Engineer: The target is the bacterial ribonuclease VapC: MILETSALVAVLTGEPERTELLNRMQEAASLRMSTGSYLECAIVVDGRRDPVLSRQLDTLLDVLGVELVPVDARQAHIARRAYADFGRGSGHAARLNFGDCFGYALASVTGEPLLFKGSGFARTDVRRAGLPPSEDIDADGSDGGGG

The starting design is an 84-residue minibinder: LLEKIRETVNSVLEKYSDILTVQDRRLIKIFAFMASIYYGTGKEKDKEDASAFANKVLREHPDKPYGEILRPVAEAFLEDAKNN

Folding the sequences together gives this model.
């Protein structure tokens, strides 16, 4: 299972999805995170200027036994295409940012599901780790999809 | 502080090693992490989240003595806070 910045931030800051995300993390056979996603997450967390929150990030990664995977050239090429296809300015509704592309790339090369929060990644072709559907308002009244 | 709680977690993991899977051990560590958030923040929401997690564990794993497993971890946080 590939961890993404939004999932870790939700756990650290106590967002409504905290407990369900932790359940998904504890059930996973392995937990991996791109070093690019780690840096993004660390910048977001440390930007709060809260030393307790920053230490909690370190503790969470240690407790979960998260493996940090270096970004290599293959991942960088995939991340480049992901930003072109799904990034901000692409016209695509996913509107991925720079940091999102590292999680996308690692999930793609490993074939592992990505654990994320929100709708951006859900609008891409990435395989989602088994987070239950949000009770959010889905504007679409018709699915039309067949199997 | 965290070292004492880490020692308590390791002690519990060793004591129950015959019945704990890899996933069980991670679950205990997650509870310790949630308790440590509450200790750091003092927020009732963080306590409620830790309690909700523990209760879900107890409900989903009735075949294991998680009530006895998790109690020493929770008590280590409370005892260490008294001594500080």
């Amino acid at each position: 299972m590939i961890l993404e910045t939004s999932a870790l931030v939700a756990v650290l800051t106590g967002e409504p999805e905290r407990t369900e995300l932790l359940n998904r993390m504890q059930e996973a056979a392995s937990l991996r995170m791109s070093t690019g996603s780690y840096l993004e997450c660390a910048i977001v967390v440390d930007g709060r200027r809260d030393p307790v929150l920053s230490r909690q990030l370190d503790t969470l990664l240690d407790v979960l036994g998260v493996e940090l995977v270096p970004v290599d050239a293959r991942q960088a090429h995939i991340a480049r295409r992901a930003y072109a296809d799904f990034g901000r300015g692409s016209g695509h509704a996913a509107r991925l940012n720079f940091g999102d592309c590292f999680g996308y790339a690692l999930a793609s090369v490993t074939g592992e599901p990505l654990l994320f929060k929100g709708s951006g990644f859900a609008r891409t072709d990435v395989r989602r780790a088994g987070l239950p559907p949000s009770e959010d308002i889905d504007a679409d009244g018709s699915d039309g999809g067949g199997g | 502080l965290l070292e004492k709680i880490r020692e308590t977690v390791n002690s519990v993991l060793e004591k129950y090693s015959d019945i704990l899977t890899v996933q069980d051990r991670r679950l205990i560590k997650i509870f310790a992490f949630m308790a440590s958030i509450y200790y750091g923040t003092g927020k009732e929401k963080d306590k409620e989240d830790a309690s909700a997690f523990a209760n879900k564990v107890l409900r989903e794993h009735p075949d294991k003595p998680y009530g006895e497993i998790l109690r020493p971890v929770a008590e280590a946080f409370l005892e260490d806070a008294k001594n500080n």

How does it sit on the target?

Analyst: Every structure and binding outcome here is computed rather than measured. Binder helix 2 lays I30 against target L22, Q26 and L64, and F33 against target Q56, T59, L60 and V63, while its R26 hydrogen-bonds to the target backbone. On binder helix 3, D46 and D49 form salt bridges with target R18.

Engineer: Judge the candidate with R to V at position 26 and T to I at position 41: does binding drop?

Analyst: Yes, predicted binding drops sharply. Binder R26 bonded to the backbone of target M25, Q26 and A28, which valine's side chain cannot do, while binder T41 had no stable contact. Losing those bonds is a plausible cause, but this candidate cannot be placed reliably on the target.

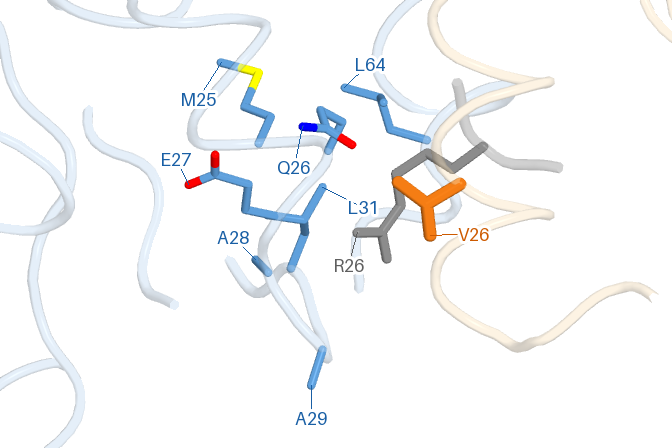
R to V at position 26 near target M25, Q26 and A28, with the old side chain gray, the new one orange and target residues blue. Only one of the repeated predictions is pictured each time, with dashes for its possible hydrogen bonds; the text follows the consensus of the predictions, so the two can differ.

Engineer: Would Q to K at position 23 and R to E at position 26 be worth keeping?

Analyst: No, modelled binding declines. Binder K23 gains bonds to the backbone of target Q26 and A28, but binder E26 only grazes the target. Glutamate cannot donate arginine's hydrogen bonds, and the lysine apparently fails to compensate.

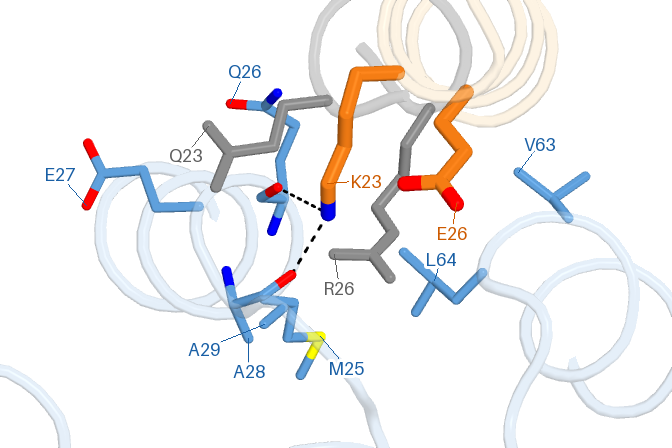
R to E at position 26 and Q to K at position 23, near target Q26 and A28.

Engineer: How do I to V at position 30 and F to I at position 33 rank against the current lead?

Analyst: Below it in predicted binding, with no dependable placement. Both replacements shrink side chains that covered the target's hydrophobic patch around L22, L60 and L64, so they may leave it underfilled.

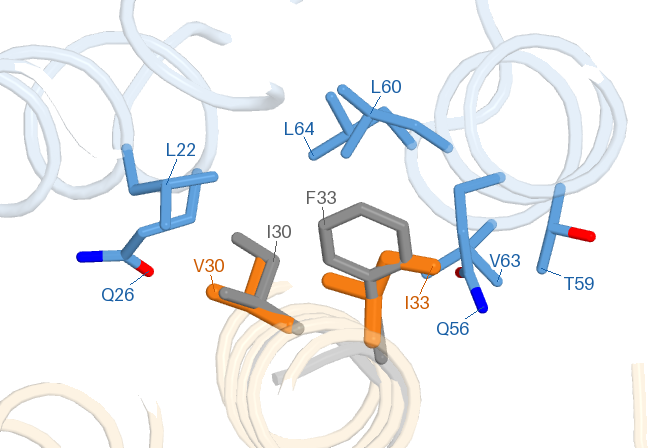
I to V at position 30 and F to I at position 33, near target L22, L60 and L64.

Engineer: Take R to M at position 26 and K to Y at position 29: does binding fall?

Analyst: Yes, it is predicted to fall steeply, and the binder's placement is uncertain. Methionine has length but lacks arginine's donors for the target backbone. Changing binder K29, which rested on target V63, may also contribute.

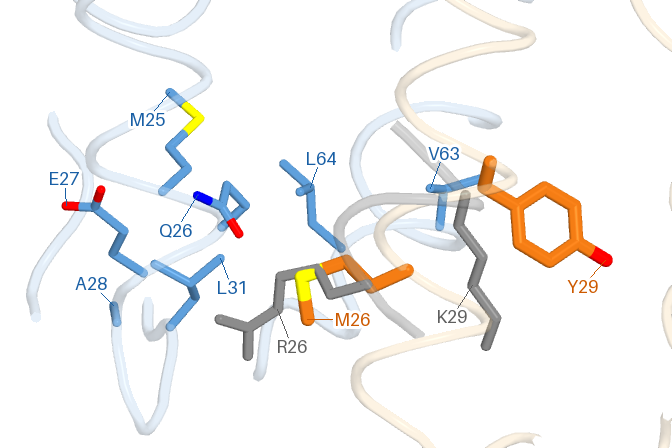
R to M at position 26 and K to Y at position 29, near target Q26 and V63.

Engineer: Would R to E at position 6 and T to S at position 41 be worth adopting?

Analyst: Yes, computed binding improves, and this becomes the current lead. Neither position, on helices 1 and 2 respectively, holds a target contact before or after. Binder F53 newly meets target L22 and N23, but the contacts don't show how the replacements bring that about.

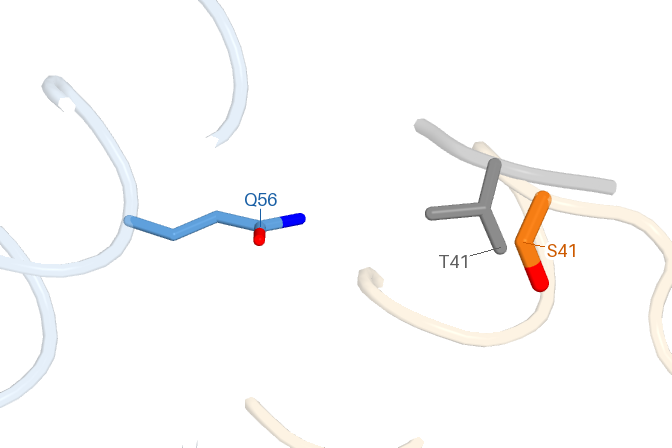
T to S at position 41, near target Q56.

Engineer: Where does K to L at both positions 29 and 45 rank?

Analyst: Far below the current lead in predicted binding, with no trustworthy bound structure. Binder K29 lay against target V63, and binder K45 bonded to the backbone of target G14. Leucine removes a positive charge near target R18, but any relief seems outweighed.

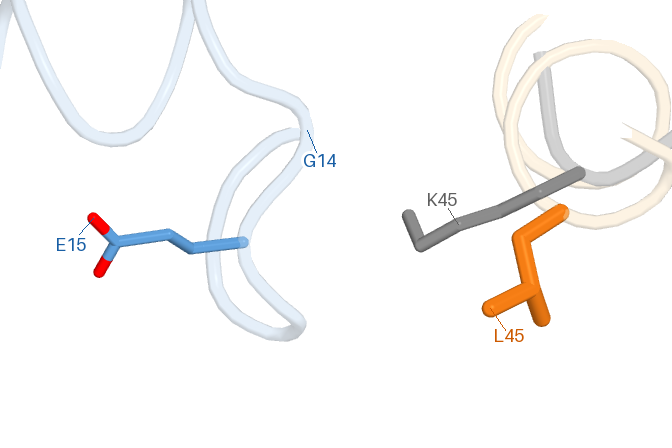
K to L at position 45, near target G14 and E15.

Engineer: Judge Q to Y at position 23 with F to I at position 33: does binding drop?

Analyst: Yes, heavily in the prediction, and the new contacts are unresolved. Binder Q23 only brushed the target, whereas F33 covered target Q56, T59 and L60. A branched isoleucine may substitute poorly for that broad ring, though its effect isn't isolated.

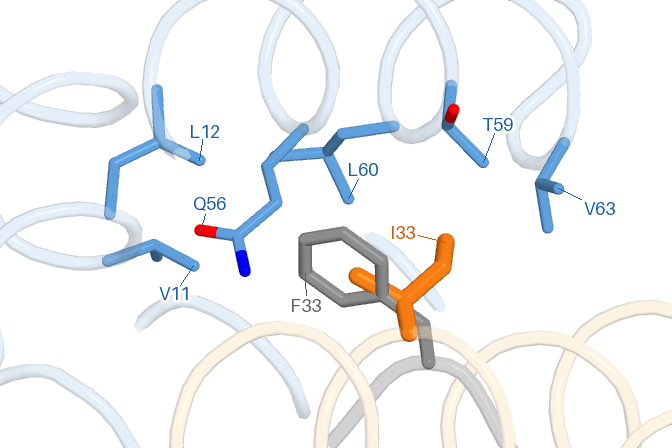
F to I at position 33, near target Q56, T59 and L60.

Engineer: Are I to Y at position 30 and F to L at position 33 worth keeping?

Analyst: No, expected binding declines. Binder Y30 keeps isoleucine's packing partners and adds bonds to the backbone of target L22 and Q26, but binder L33 loses target Q56. Binder L27 and M34 also lose their packing, suggesting that the pair disturbs how helix 2 sits.

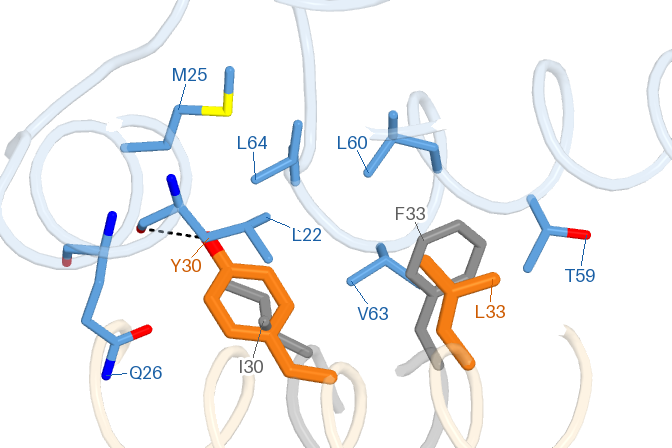
I to Y at position 30 and F to L at position 33, near target L22, Q26 and L60.

Engineer: How should I to Q at position 30 with F to Y at position 33 be ranked?

Analyst: Far below the current lead in modelled binding. Both bring polar groups to positions that faced target leucines, where burial could be costly. Without a reliable placement, that remains an inference.

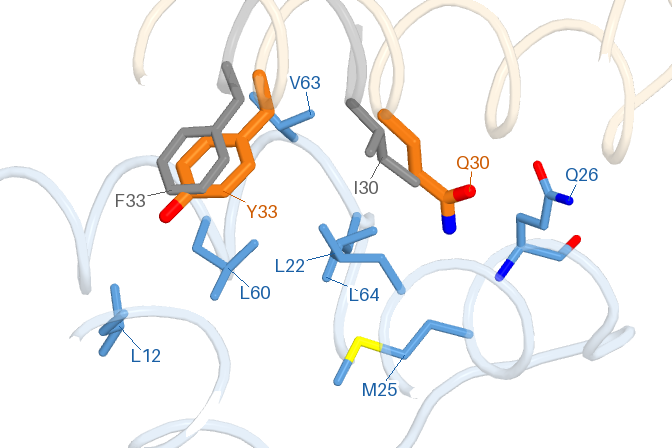
I to Q at position 30 and F to Y at position 33, near target L22, L60 and L64.

Engineer: Consider K to I at position 29 and F to I at position 53: does binding weaken?

Analyst: Yes, it is predicted to weaken. Binder I29 still touches target V63, but binder I53 hardly reaches the surface where phenylalanine met target L22 and N23. Binder R26 also loses a bond to the backbone of target L64. Either loss could matter.

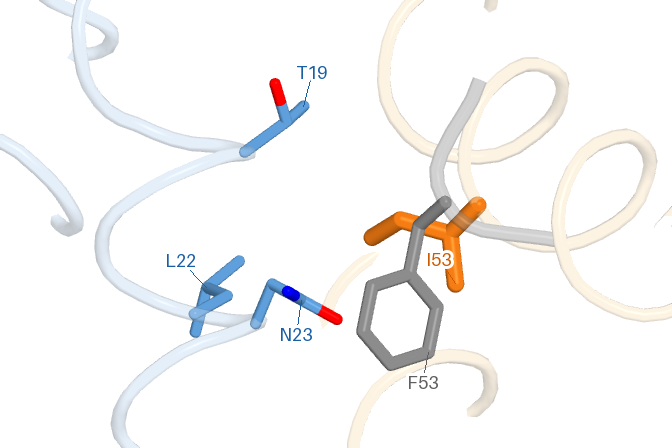
F to I at position 53, near target T19, L22 and N23.

Engineer: Would I to E at position 37 and A to N at position 52 earn a place?

Analyst: No, computed binding declines. Both original residues only skimmed the target, and binder N52 makes no lasting contact. Binder E37 gains a salt bridge to target R18 while binder D46 loses its own, so the new pairing may merely displace an old one.

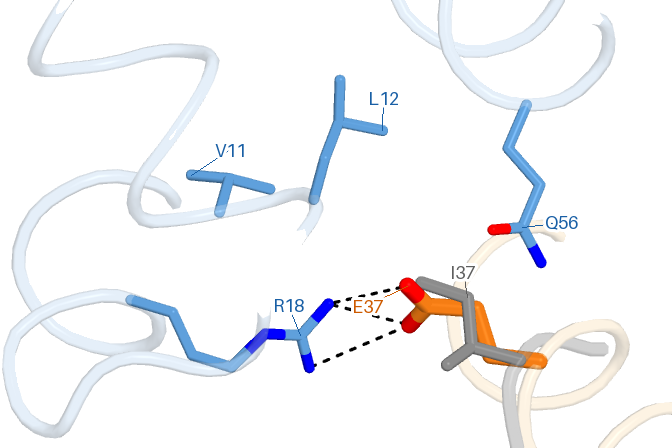
I to E at position 37, near target R18 and Q56.

Engineer: Where do E to K at position 48 and N to S at position 83 rank?

Analyst: Far above the current lead in predicted binding, so both carry forward. Neither position, on helices 3 and 4 respectively, steadily contacts the target before or after. Elsewhere, binder Q23 engages target Q26 and E27, and binder I37 meets target Q56, while binder R26 and K45 lose bonds to the backbone of target Q26 and G14. The charge reversal might act indirectly, but the contacts don't explain the gain.

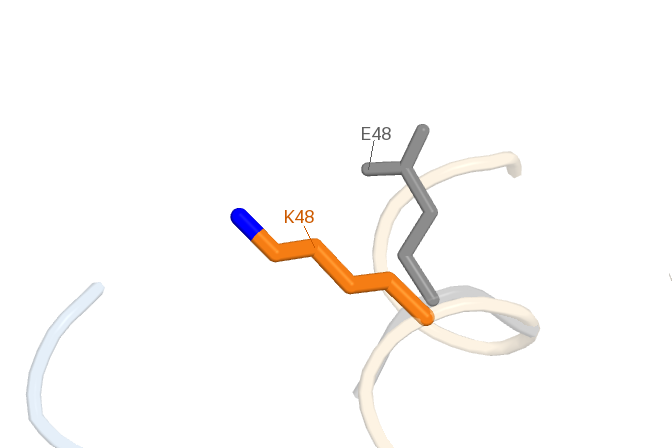
E to K at position 48, with no target residue close enough to draw.

Engineer: Judge K to R at position 29 with K to G at position 45: does binding drop?

Analyst: Yes, modelled binding drops sharply. In the current lead, binder K29 forms a salt bridge with target D62, bonds to its backbone and touches target V63. Arginine keeps only the V63 contact. Glycine makes no stable contact and might also loosen helix 3.

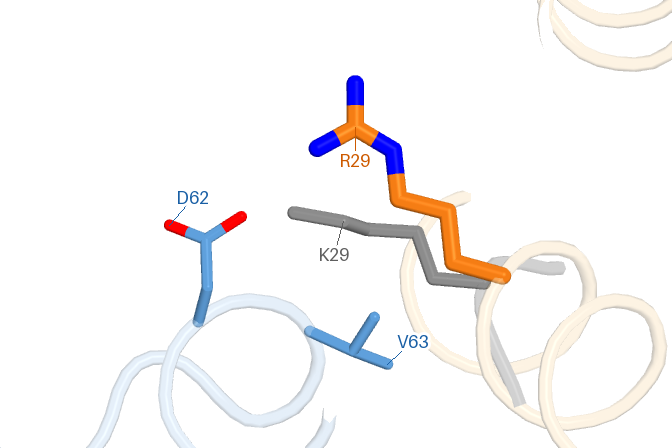
K to R at position 29, near target D62 and V63.

Engineer: Would K to R at position 29 be worth keeping alongside S to A at position 36?

Analyst: No, predicted binding declines greatly. Position 36 has no steady contact either way. Binder R29 keeps the salt bridge to target D62 here but loses the backbone bond, so charge alone appears insufficient.

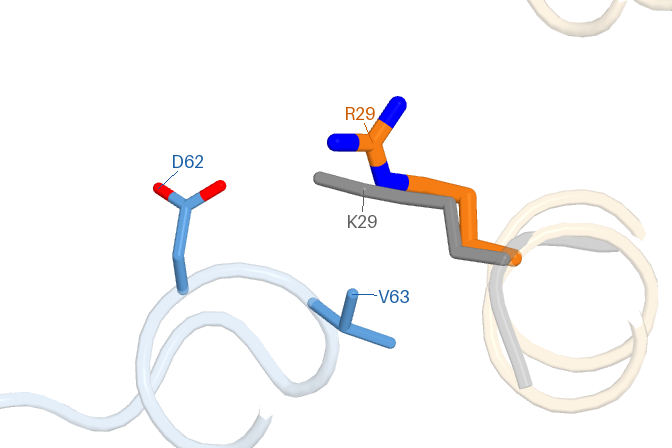
K to R at position 29, beside target D62 and V63.

Engineer: How does K to R at position 29 rank with R to K at position 71?

Analyst: Far below the current lead in computed binding. Position 71, on helix 4, holds no target contact with either residue, while binder R29 loses both links to target D62.

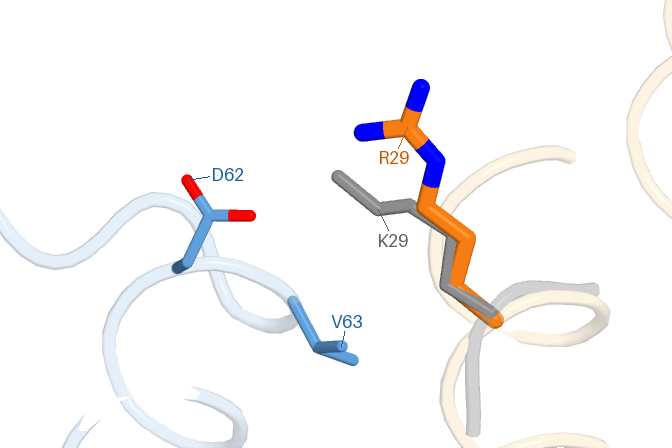
K to R at position 29, with target D62 and V63.

Engineer: Take K to R at position 29 with I to V at position 37: does binding fall?

Analyst: Yes, a large fall is predicted. The shorter binder V37 barely reaches target Q56, and binder R29 keeps its salt bridge. Every R29 candidate loses the bond to the backbone of target D62, along with binder Q23's packing against target E27. That implicates arginine, although it never appears alone.

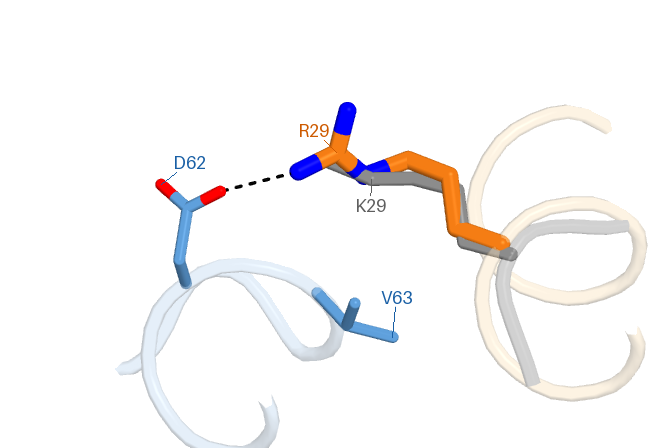
K to R at position 29, next to target D62 and V63.

Engineer: Would F to W at position 33 and K to Y at position 45 be worth adopting?

Analyst: Not especially; predicted binding barely changes, and the current lead stays. Binder W33 keeps target L60 and V63, trading Q56 and T59 for V11. Binder Y45 removes the like charge near target R18, makes a backbone hydrogen bond with it and rests on target G14. Gains and losses may cancel.

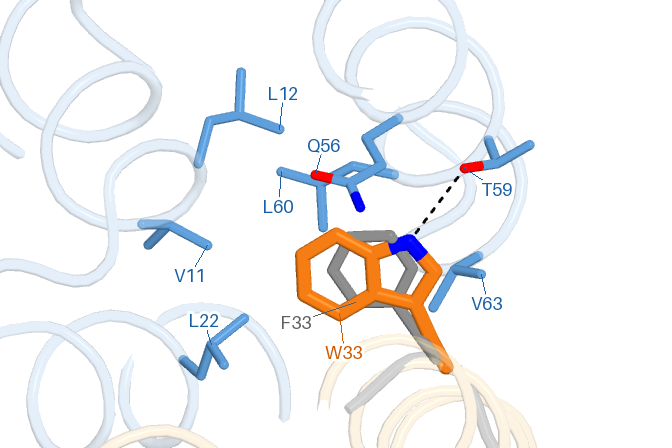
F to W at position 33, near target V11, L60 and V63.

Engineer: Which design is best overall?

Analyst: The one carrying R to E at position 6, T to S at position 41, E to K at position 48 and N to S at position 83: LLEKIEETVNSVLEKYSDILTVQDRRLIKIFAFMASIYYGSGKEKDKKDASAFANKVLREHPDKPYGEILRPVAEAFLEDAKSN

Its predicted binding is far better than the start's, and its interface is modelled with confidence.

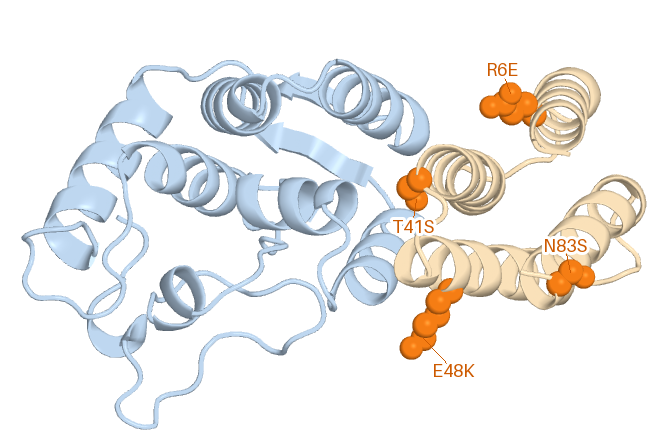
The final complex, target pale blue and binder pale orange, with side chains that differ from the start as orange spheres.

Engineer: What does this target want from a binder?

Analyst: The predictions favor a hydrophobic center on helix 2, with I30 and a large nonpolar ring at position 33 covering target L22, L60, V63 and L64. Beside it, they favor binder R26 donating hydrogen bonds to the target backbone and binder K29 pairing with target D62. On helix 3, they favor F53 against target L22 and N23, with acidic D46 and D49 at target R18.

They disfavor candidates that replace R26 or K29, shrink positions 30, 33 or 53, or add polar groups to the center, though paired replacements leave individual blame uncertain. The predicted gains come from keeping those contact residues and changing positions outside the direct interface.